Designing a minibinder against a DUF559 domain-containing protein

The target is a DUF559 domain-containing protein from Micrococcaceae.

Target sequence: MSNIATTSRQRRASKIIEFSAADSESPGESISRANMILQGFPAPRLQATFTLKNGKTARTDFWWPELDLVGEFDGQGKYLRSELRGGKTIQQVVMDEKARENALRALGLTVIRWDWGEMMNPRAFANILIDGGLRSSRTP

Starting binder sequence: SEDEEILALYLSAAVSLIKEKIQEKKEIKETKKQDPSEESKQILEDLYEELAETITELKQALQLIKDFVEAVNQ

Folding the sequences together gives this model.
Amino acid sequence: MSNIATTSRQRRASKIIEFSAADSESPGESISRANMILQGFPAPRLQATFTLKNGKTARTDFWWPELDLVGEFDGQGKYLRSELRGGKTIQQVVMDEKARENALRALGLTVIRWDWGEMMNPRAFANILIDGGLRSSRTP
Amino acid sequence: SEDEEILALYLSAAVSLIKEKIQEKKEIKETKKQDPSEESKQILEDLYEELAETITELKQALQLIKDFVEAVNQ
């Protein structure tokens, strides 16, 4: 009896090797994009940079220029399990993130954020994207 | 096709998670050097253990993705 699983395994292994050279920087970024496409949302641009009013730059995970919308995957749960980095307290990290978010909004951008749990919940993720102004071609 | 694009993104995430795990293990080894006379045997045993953990993590990630896809398609 023939077993097709061996050919499928070889094909899967080849794709994994190929993707080891992919430009995607984080798993959360890739999974967010996959889940957006699966639910029929438009593809964002990646890793956009913005010049803030104070002259500094900010880099966002996702950008929909037509909507002046930026999106950010927050892996905060992973960082909160890790030791504090750079000597900052958790409170300082939260305040730094809020200040950066406000600086982006001062440019006229809408900012949406999601964490791992929201990203992996189809209804929660869709609601966040819709609240940002996106429309799905597949779900009401 | 969209199905191929979605699969490619999920696979890219899996590869990135594996790379993160491997880098984490390398950093631990570099901070704690072992006796060089046993290093090659220990490296092989560590590699097999690391592969088993990686396969387990991949299976868990694939199950989460499968559950998400099924929920969307219902």

All structures and binding effects here are computed estimates that only experiments could confirm.

1. The first variant makes three swaps on the binder's second helix, I43D, E50D and E57Q, where none of the original residues keeps steady contact with the target. This binder is predicted to bind about as strongly as the starting design, which remains the parent sequence. The new side chains make no lasting contact either, which probably explains why the added negative charge matters so little.

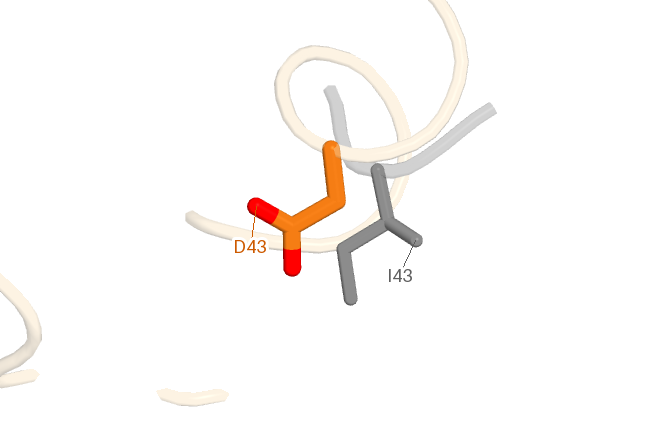
The binder's I43D swap, with the old side chain gray and the new one orange; target residues, blue in close-ups, are too distant to appear here. Throughout, dashed lines are the polar contacts of just the one model drawn; the discussion ignores those that don't recur across predictions.

2. Next come I6R and F68M. Binder I6, on the first helix, rests against target I37 and L38, while F68, on the second, meets target N35, L38, M120, N121 and P122. Our calculations indicate that the pair disfavors complex formation relative to the parent sequence. No reliable pose emerges, so the new contacts are unknown, but a charged arginine seems poorly suited to two aliphatic neighbors.

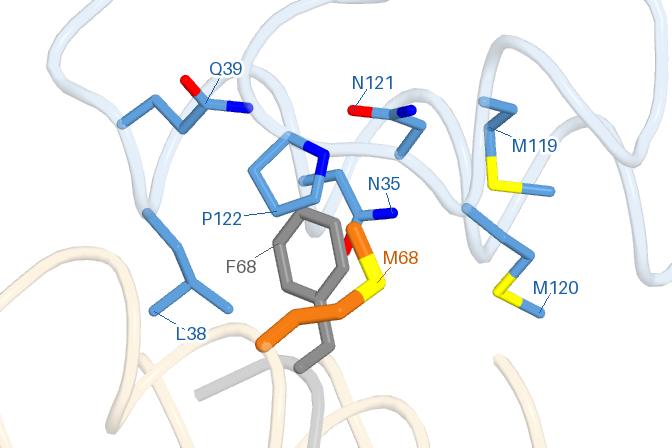
Binder swap F68M among target N35, L38, Q39 and M119 through P122.

3. L17Y and V72F put aromatic rings where binder L17 touches target P27 and binder V72 touches target L38, Q39 and P122. Predicted binding deteriorates versus the parent sequence. The binder cannot be placed with confidence; one or both rings may need more room than this arrangement offers.

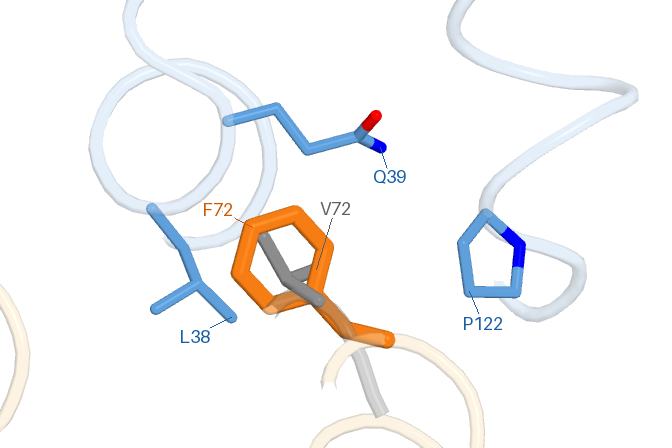
Binder swap V72F beside target L38, Q39 and P122.

4. This variant combines S16N, E45K and A52K. Binder S16 lies against target P27, whereas E45 and A52, on the second helix, have no steady partner. It is expected to bind about as strongly as the parent sequence, and the swaps are not kept. N16 still lies against target P27 and neither lysine engages, so the interface appears little changed.

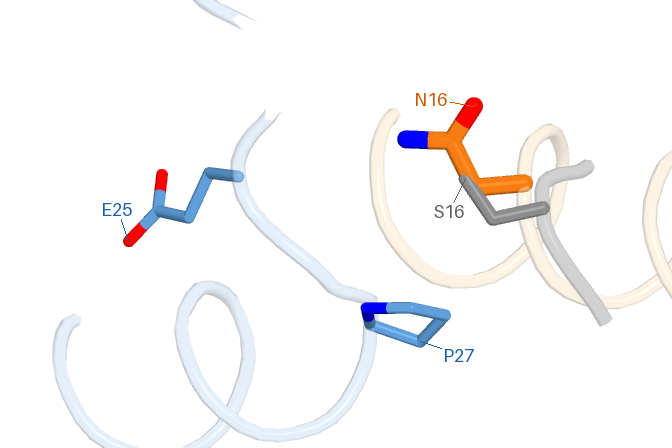
Binder swap S16N near target E25 and P27.

5. E2Y, L9V and V15Y all fall on the first helix. Binder E2 touches target I37 and forms a salt bridge with target R138, L9 sits against target S30, R33 and A34, and V15 meets target S20. The calculations indicate that these swaps disfavor complex formation, and they leave the pose uncertain. Tyrosine cannot preserve the salt bridge, and valine has less reach than leucine; either could contribute.

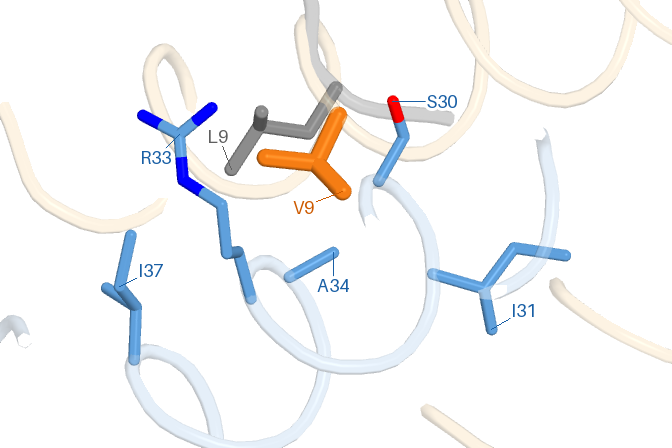
Binder swap L9V with target S30, I31, R33, A34 and I37.

6. Y10F removes a hydroxyl and F68Y adds one. Binder Y10 leans on target A34 and hydrogen-bonds to target N35, while F68 occupies the neighboring patch around target L38 and M120. Modelled binding deteriorates versus the parent sequence, with no dependable pose. Phenylalanine cannot make that hydrogen bond, and the new hydroxyl at binder position 68 might also be awkward to bury.

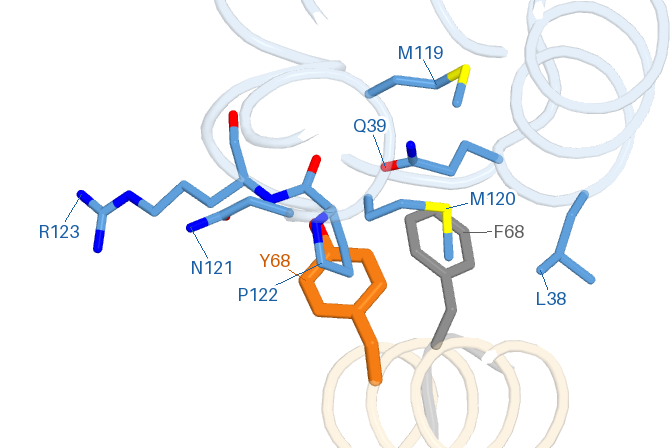
Binder swap F68Y with target L38, Q39 and M119 through R123.

7. F68I and A71K alter the end of the second helix, where both original residues touch target P122 and F68 also reaches target N35 and L38. This binder is predicted to bind more weakly than the parent sequence. Its placement is unresolved, but a β-branched isoleucine may fit poorly where a flat ring lay, and lysine would bring charge near the proline.

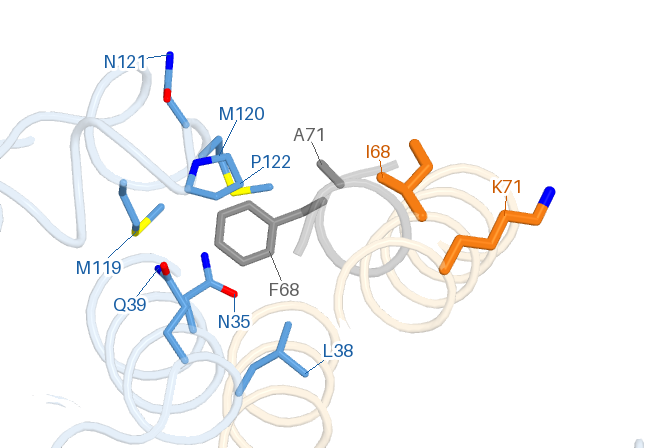
Binder swaps F68I and A71K near target N35, L38, M120 and P122.

8. A8Y, L9K and A13H change the middle of the first helix. Binder A8 touches target F19, L9 lies along target S30, R33 and A34, and A13 tucks against target P27 and I31. Our calculations indicate that the combination disfavors complex formation. Without a trustworthy pose I can only suspect crowding where rings replace alanines, or a cost for putting charge in the leucine's place.

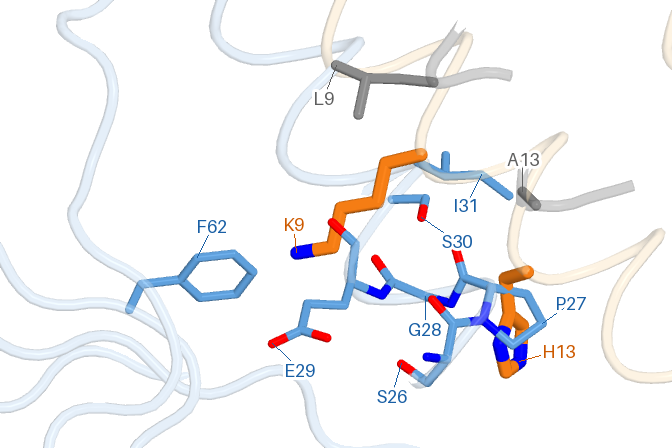
Binder swaps L9K and A13H with target S26 through I31 and F62.

9. Y10F returns, now with F68L. In the parent sequence both aromatic residues contact target N35, Y10 through a hydrogen bond. Computed binding deteriorates, and no clear binding geometry is found. Both variants lacking the Y10 hydroxyl fare worse, which fits a useful hydrogen bond, although each also changes binder F68.

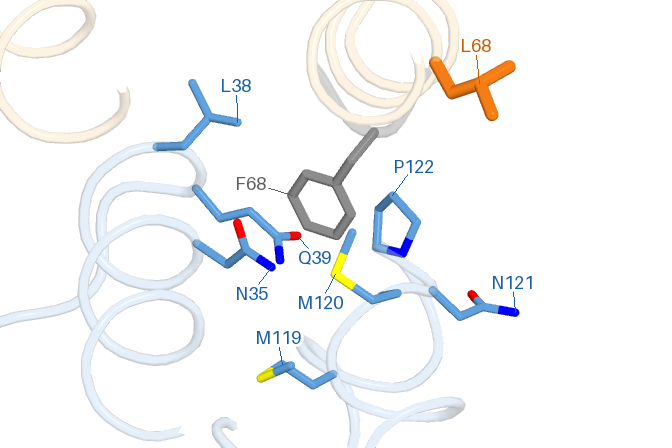
Binder swap F68L among target N35, L38, Q39 and M119 through P122.

10. Here the swaps are E2D, L9N and K19E. Binder E2 pairs with target R138, L9 covers the target helix around A34, and K19 hydrogen-bonds to the backbone of target S20. The variant is expected to bind more weakly than the parent sequence. Its contacts cannot be read reliably, but each swap has a plausible cost: a shorter acid, a polar amide replacing a hydrophobic group, and a lost hydrogen-bond donor.

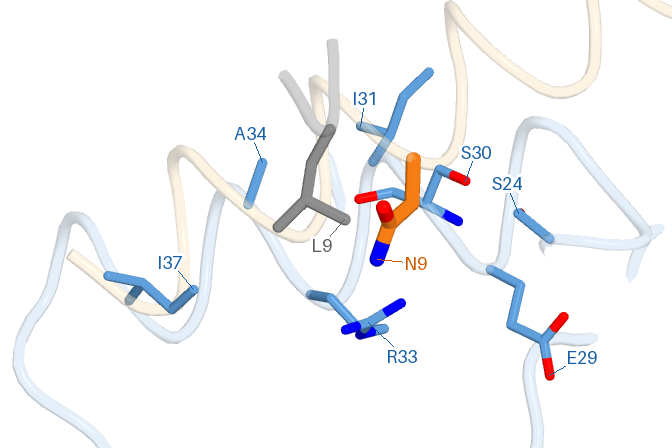
Binder swap L9N with target residues including S30, R33, A34 and I37.

11. L9N now comes with L11W and E20Y. Binder L9 contacts target S30, R33 and A34, L11 contacts target I16, and E20 contacts target P27. By our calculations, the set disfavors complex formation and gives no settled pose. Asparagine may again be a poor substitute for leucine's nonpolar surface, though the two bulky aromatics could be responsible too.

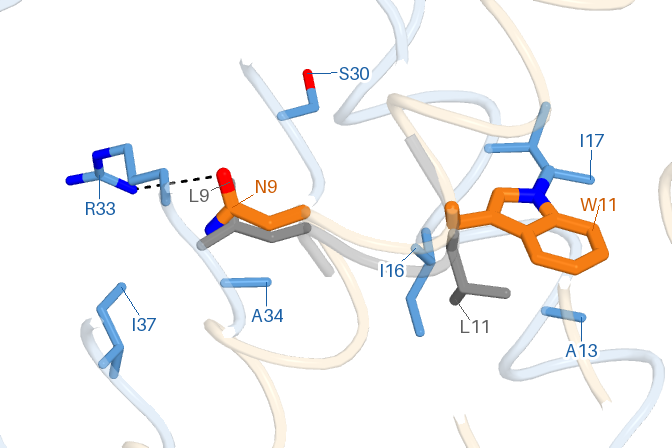
Binder swaps L9N and L11W with target residues including I16, S30, R33 and A34.

12. I6S, K19Q and F68G each shorten a binder side chain. I6 and F68 both rest on target L38, and K19 reaches the backbone of target S20. Predicted binding falls off versus the parent sequence, and the binder's position becomes uncertain. Serine and glycine would leave little hydrophobic cover for target L38, perhaps with nothing gained elsewhere to compensate.

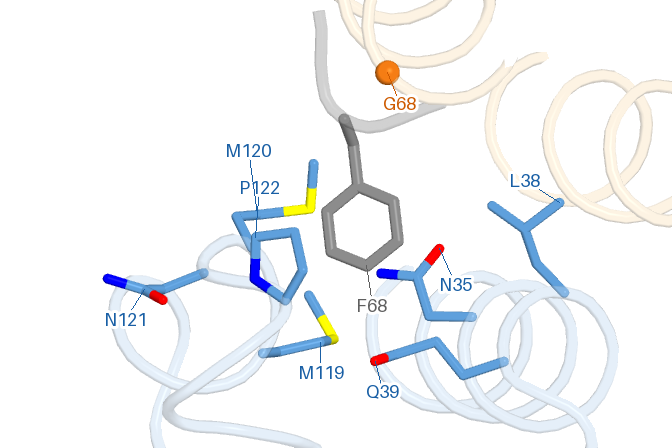
Binder swap F68G beside target N35, L38, Q39 and M119 through P122.

13. A13L and L17I change neighboring turns of the first helix. Both original residues touch target P27, and A13 also touches target I31. This binder is computed to bind more weakly than the parent sequence. There is no firm pose to inspect, but since both replacements are nonpolar, shape is the likelier problem. Like histidine earlier, leucine may be too large for binder position 13.

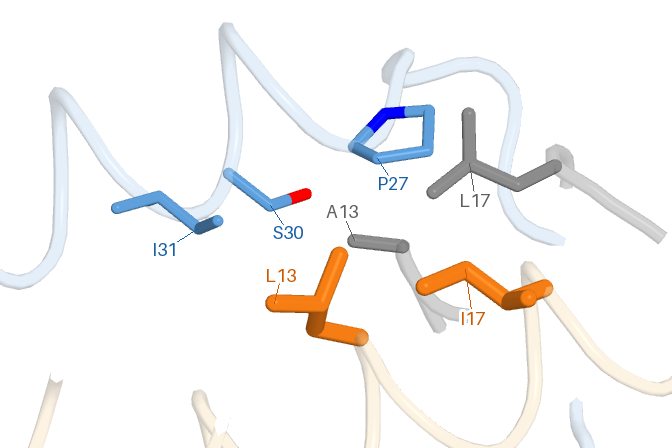
Binder swaps A13L and L17I with target P27, S30 and I31.

14. The next variant carries E2D, L9K and L64K. Binder E2 bridges to target R138, L9 lies beside target R33 and A34, and L64 only grazes target M120. The calculations indicate that these swaps disfavor complex formation, with no well-defined arrangement of the partners. A lysine at binder position 9 would sit near the target's positive R33, adding possible repulsion to the loss of hydrophobic contact.

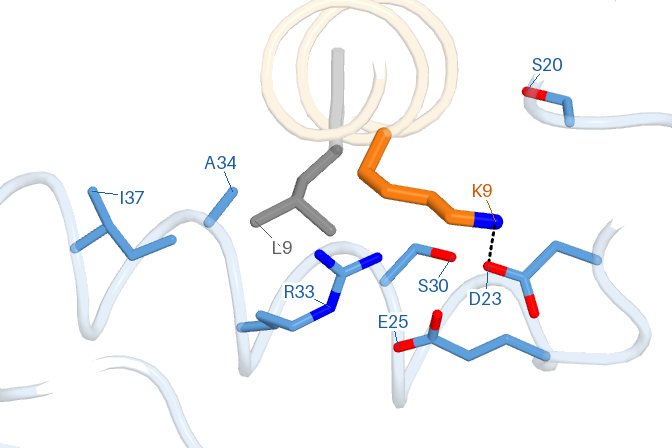
Binder swap L9K with target residues including E25, S30, R33 and A34.

15. L9F and S12Y introduce rings a turn apart. Binder L9 fits against target S30, R33 and A34, while S12 just brushes target S24 and S30. Modelled binding deteriorates versus the parent sequence, and the pose is unreliable. Phenylalanine keeps the site hydrophobic, so crowding around target S30 by either ring is a reasonable guess.

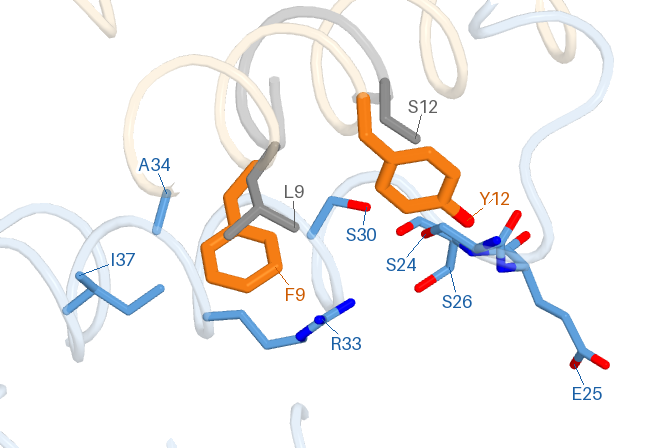
Binder swaps L9F and S12Y with target residues including S24, S30, R33 and A34.

16. L7F, L9D and L11I replace three leucines of the first helix. L7 has no steady target contact, L9 faces target S30, R33 and A34, and L11 meets target I16. This binder is predicted to bind more weakly than the parent sequence and has no convincing placement. Even with target R33 nearby, burying a short, charged aspartate is probably costly. Every variant replacing binder L9 has lost ground, though always with other swaps alongside.

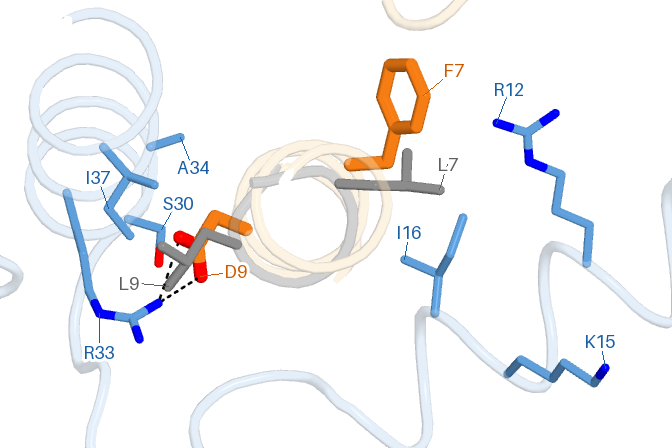
Binder swaps L9D and L7F with target residues including K15, I16, R33 and A34.

17. I6L, F68Y and V72R change three binder residues that converge on target L38, the latter two also touching target P122. Our calculations indicate that the trio disfavors complex formation. The new contacts are undetermined, but adding a hydroxyl and a charge while reshaping binder position 6 may disrupt this largely nonpolar cluster.

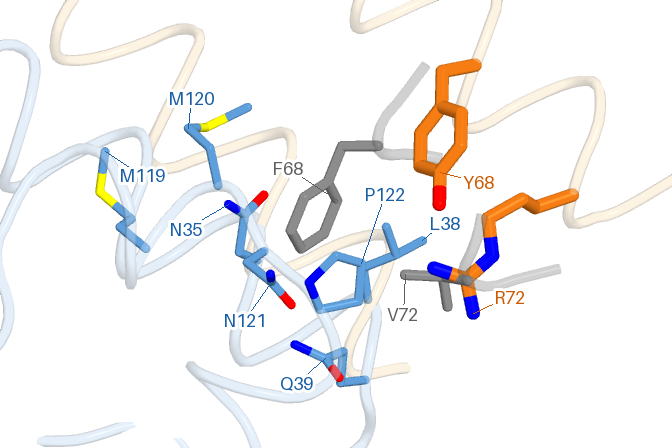
Binder swaps F68Y and V72R with target N35, L38, Q39 and M119 through P122.

18. S16N appears again, paired with I65G. Binder S16 touches target P27, while I65, on the second helix, has no steady target contact. Predicted binding improves greatly, and this variant becomes the parent sequence. N16 stays against target P27 and adds a hydrogen bond to the backbone of target E25; G65 merely skims target L38 and P122. The binder also moves, bringing its L17 onto target W116, L58 onto target I31 and A61 onto target M120, while F68 leaves target N35, L38 and M120. Removing the isoleucine side chain may let the helices settle differently. S16N gave no gain in variant 4, which suggests a role for the glycine or for the combination, but neither swap is tested alone.

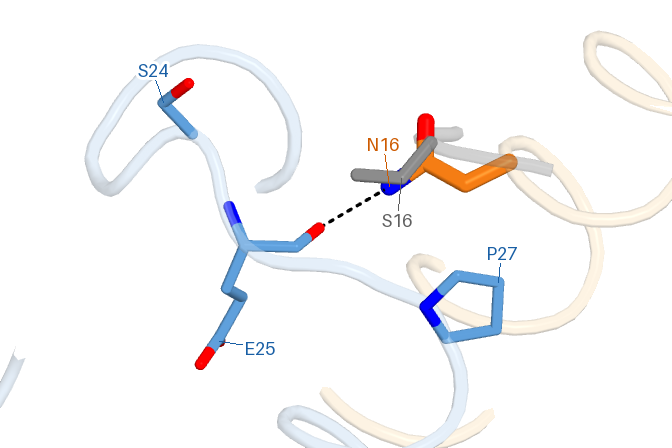
Binder swap S16N with target S24, E25 and P27.

19. On this new parent sequence come E24F, in the first helix, and E49I and E50D, in the second. None of these glutamates holds a steady target contact. This binder is predicted to bind far more strongly than the parent sequence, and all three swaps are kept. F24 lies against target K78 and I49 against target R81, while D50 touches both and forms salt bridges with target R81 and R85. The binder shifts again: its E5 pairs with target R33, D46 meets target R81 and L47 meets target R85, while the contacts just gained by L17, L58 and A61 disappear. Lysine and arginine have nonpolar stems and charged tips, so a mix of hydrophobic groups and a carboxylate plausibly suits them. E50D brought no gain in variant 1, with a different parent and different companions, so the credit belongs to the set.

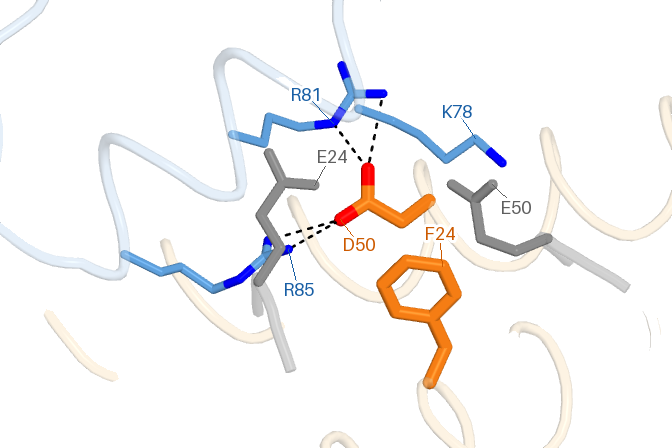
Binder swaps E50D and E24F with target K78, R81 and R85.

The best design is variant 19, which carries S16N, E24F, E49I, E50D and I65G. It is predicted to bind far better than the start, with a confidently modelled interface.

Final binder sequence: SEDEEILALYLSAAVNLIKEKIQFKKEIKETKKQDPSEESKQILEDLYIDLAETITELKQALQLGKDFVEAVNQ

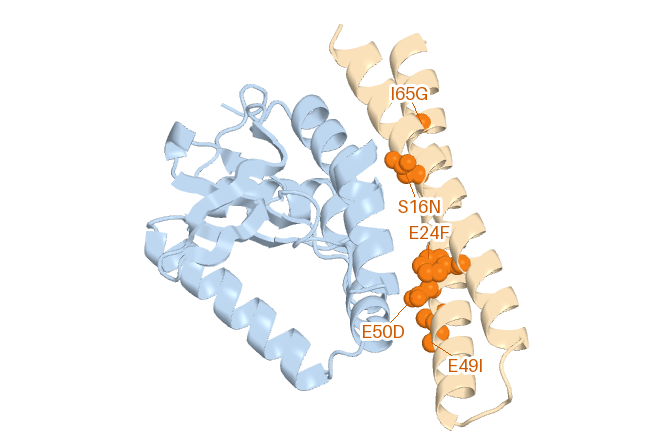
The whole final complex, with the target pale blue, the binder pale orange and side chains that differ from the start shown as orange spheres.

The predictions favor a first helix that lays a closely fitted, mostly nonpolar face along the target from P27 to L38. That means binder I6 against target I37 and L38, leucine at position 9 against target S30, R33 and A34, tyrosine at 10 to hydrogen-bond with target N35, and a small alanine at 13 beside target P27 and I31. Binder N16, L17 and E20 gather around target P27, while the acidic E2 and E5 pair with target R138 and R33, respectively.

They also favor engaging the target's basic K78, R81 and R85 with both acids and hydrophobic groups. Binder E20, D50, E53 and E57 supply salt bridges, T54 adds a hydrogen bond, and F24, I43, L47 and I49 supply nonpolar contact. Farther along the second helix, binder Q60 hydrogen-bonds to target W116, L64 covers target I31 and M120, and F68 touches target L38 in the final pose. Several of these positions have no steady contact at the start, so residues outside an initial interface deserve attention.

The predictions argue against replacing binder L9, enlarging A13, removing the Y10 hydroxyl, or reshaping and adding polarity to the cluster around target L38. Those cautions all come from combined swaps made on the starting design, so they describe trends rather than the cost of any single change.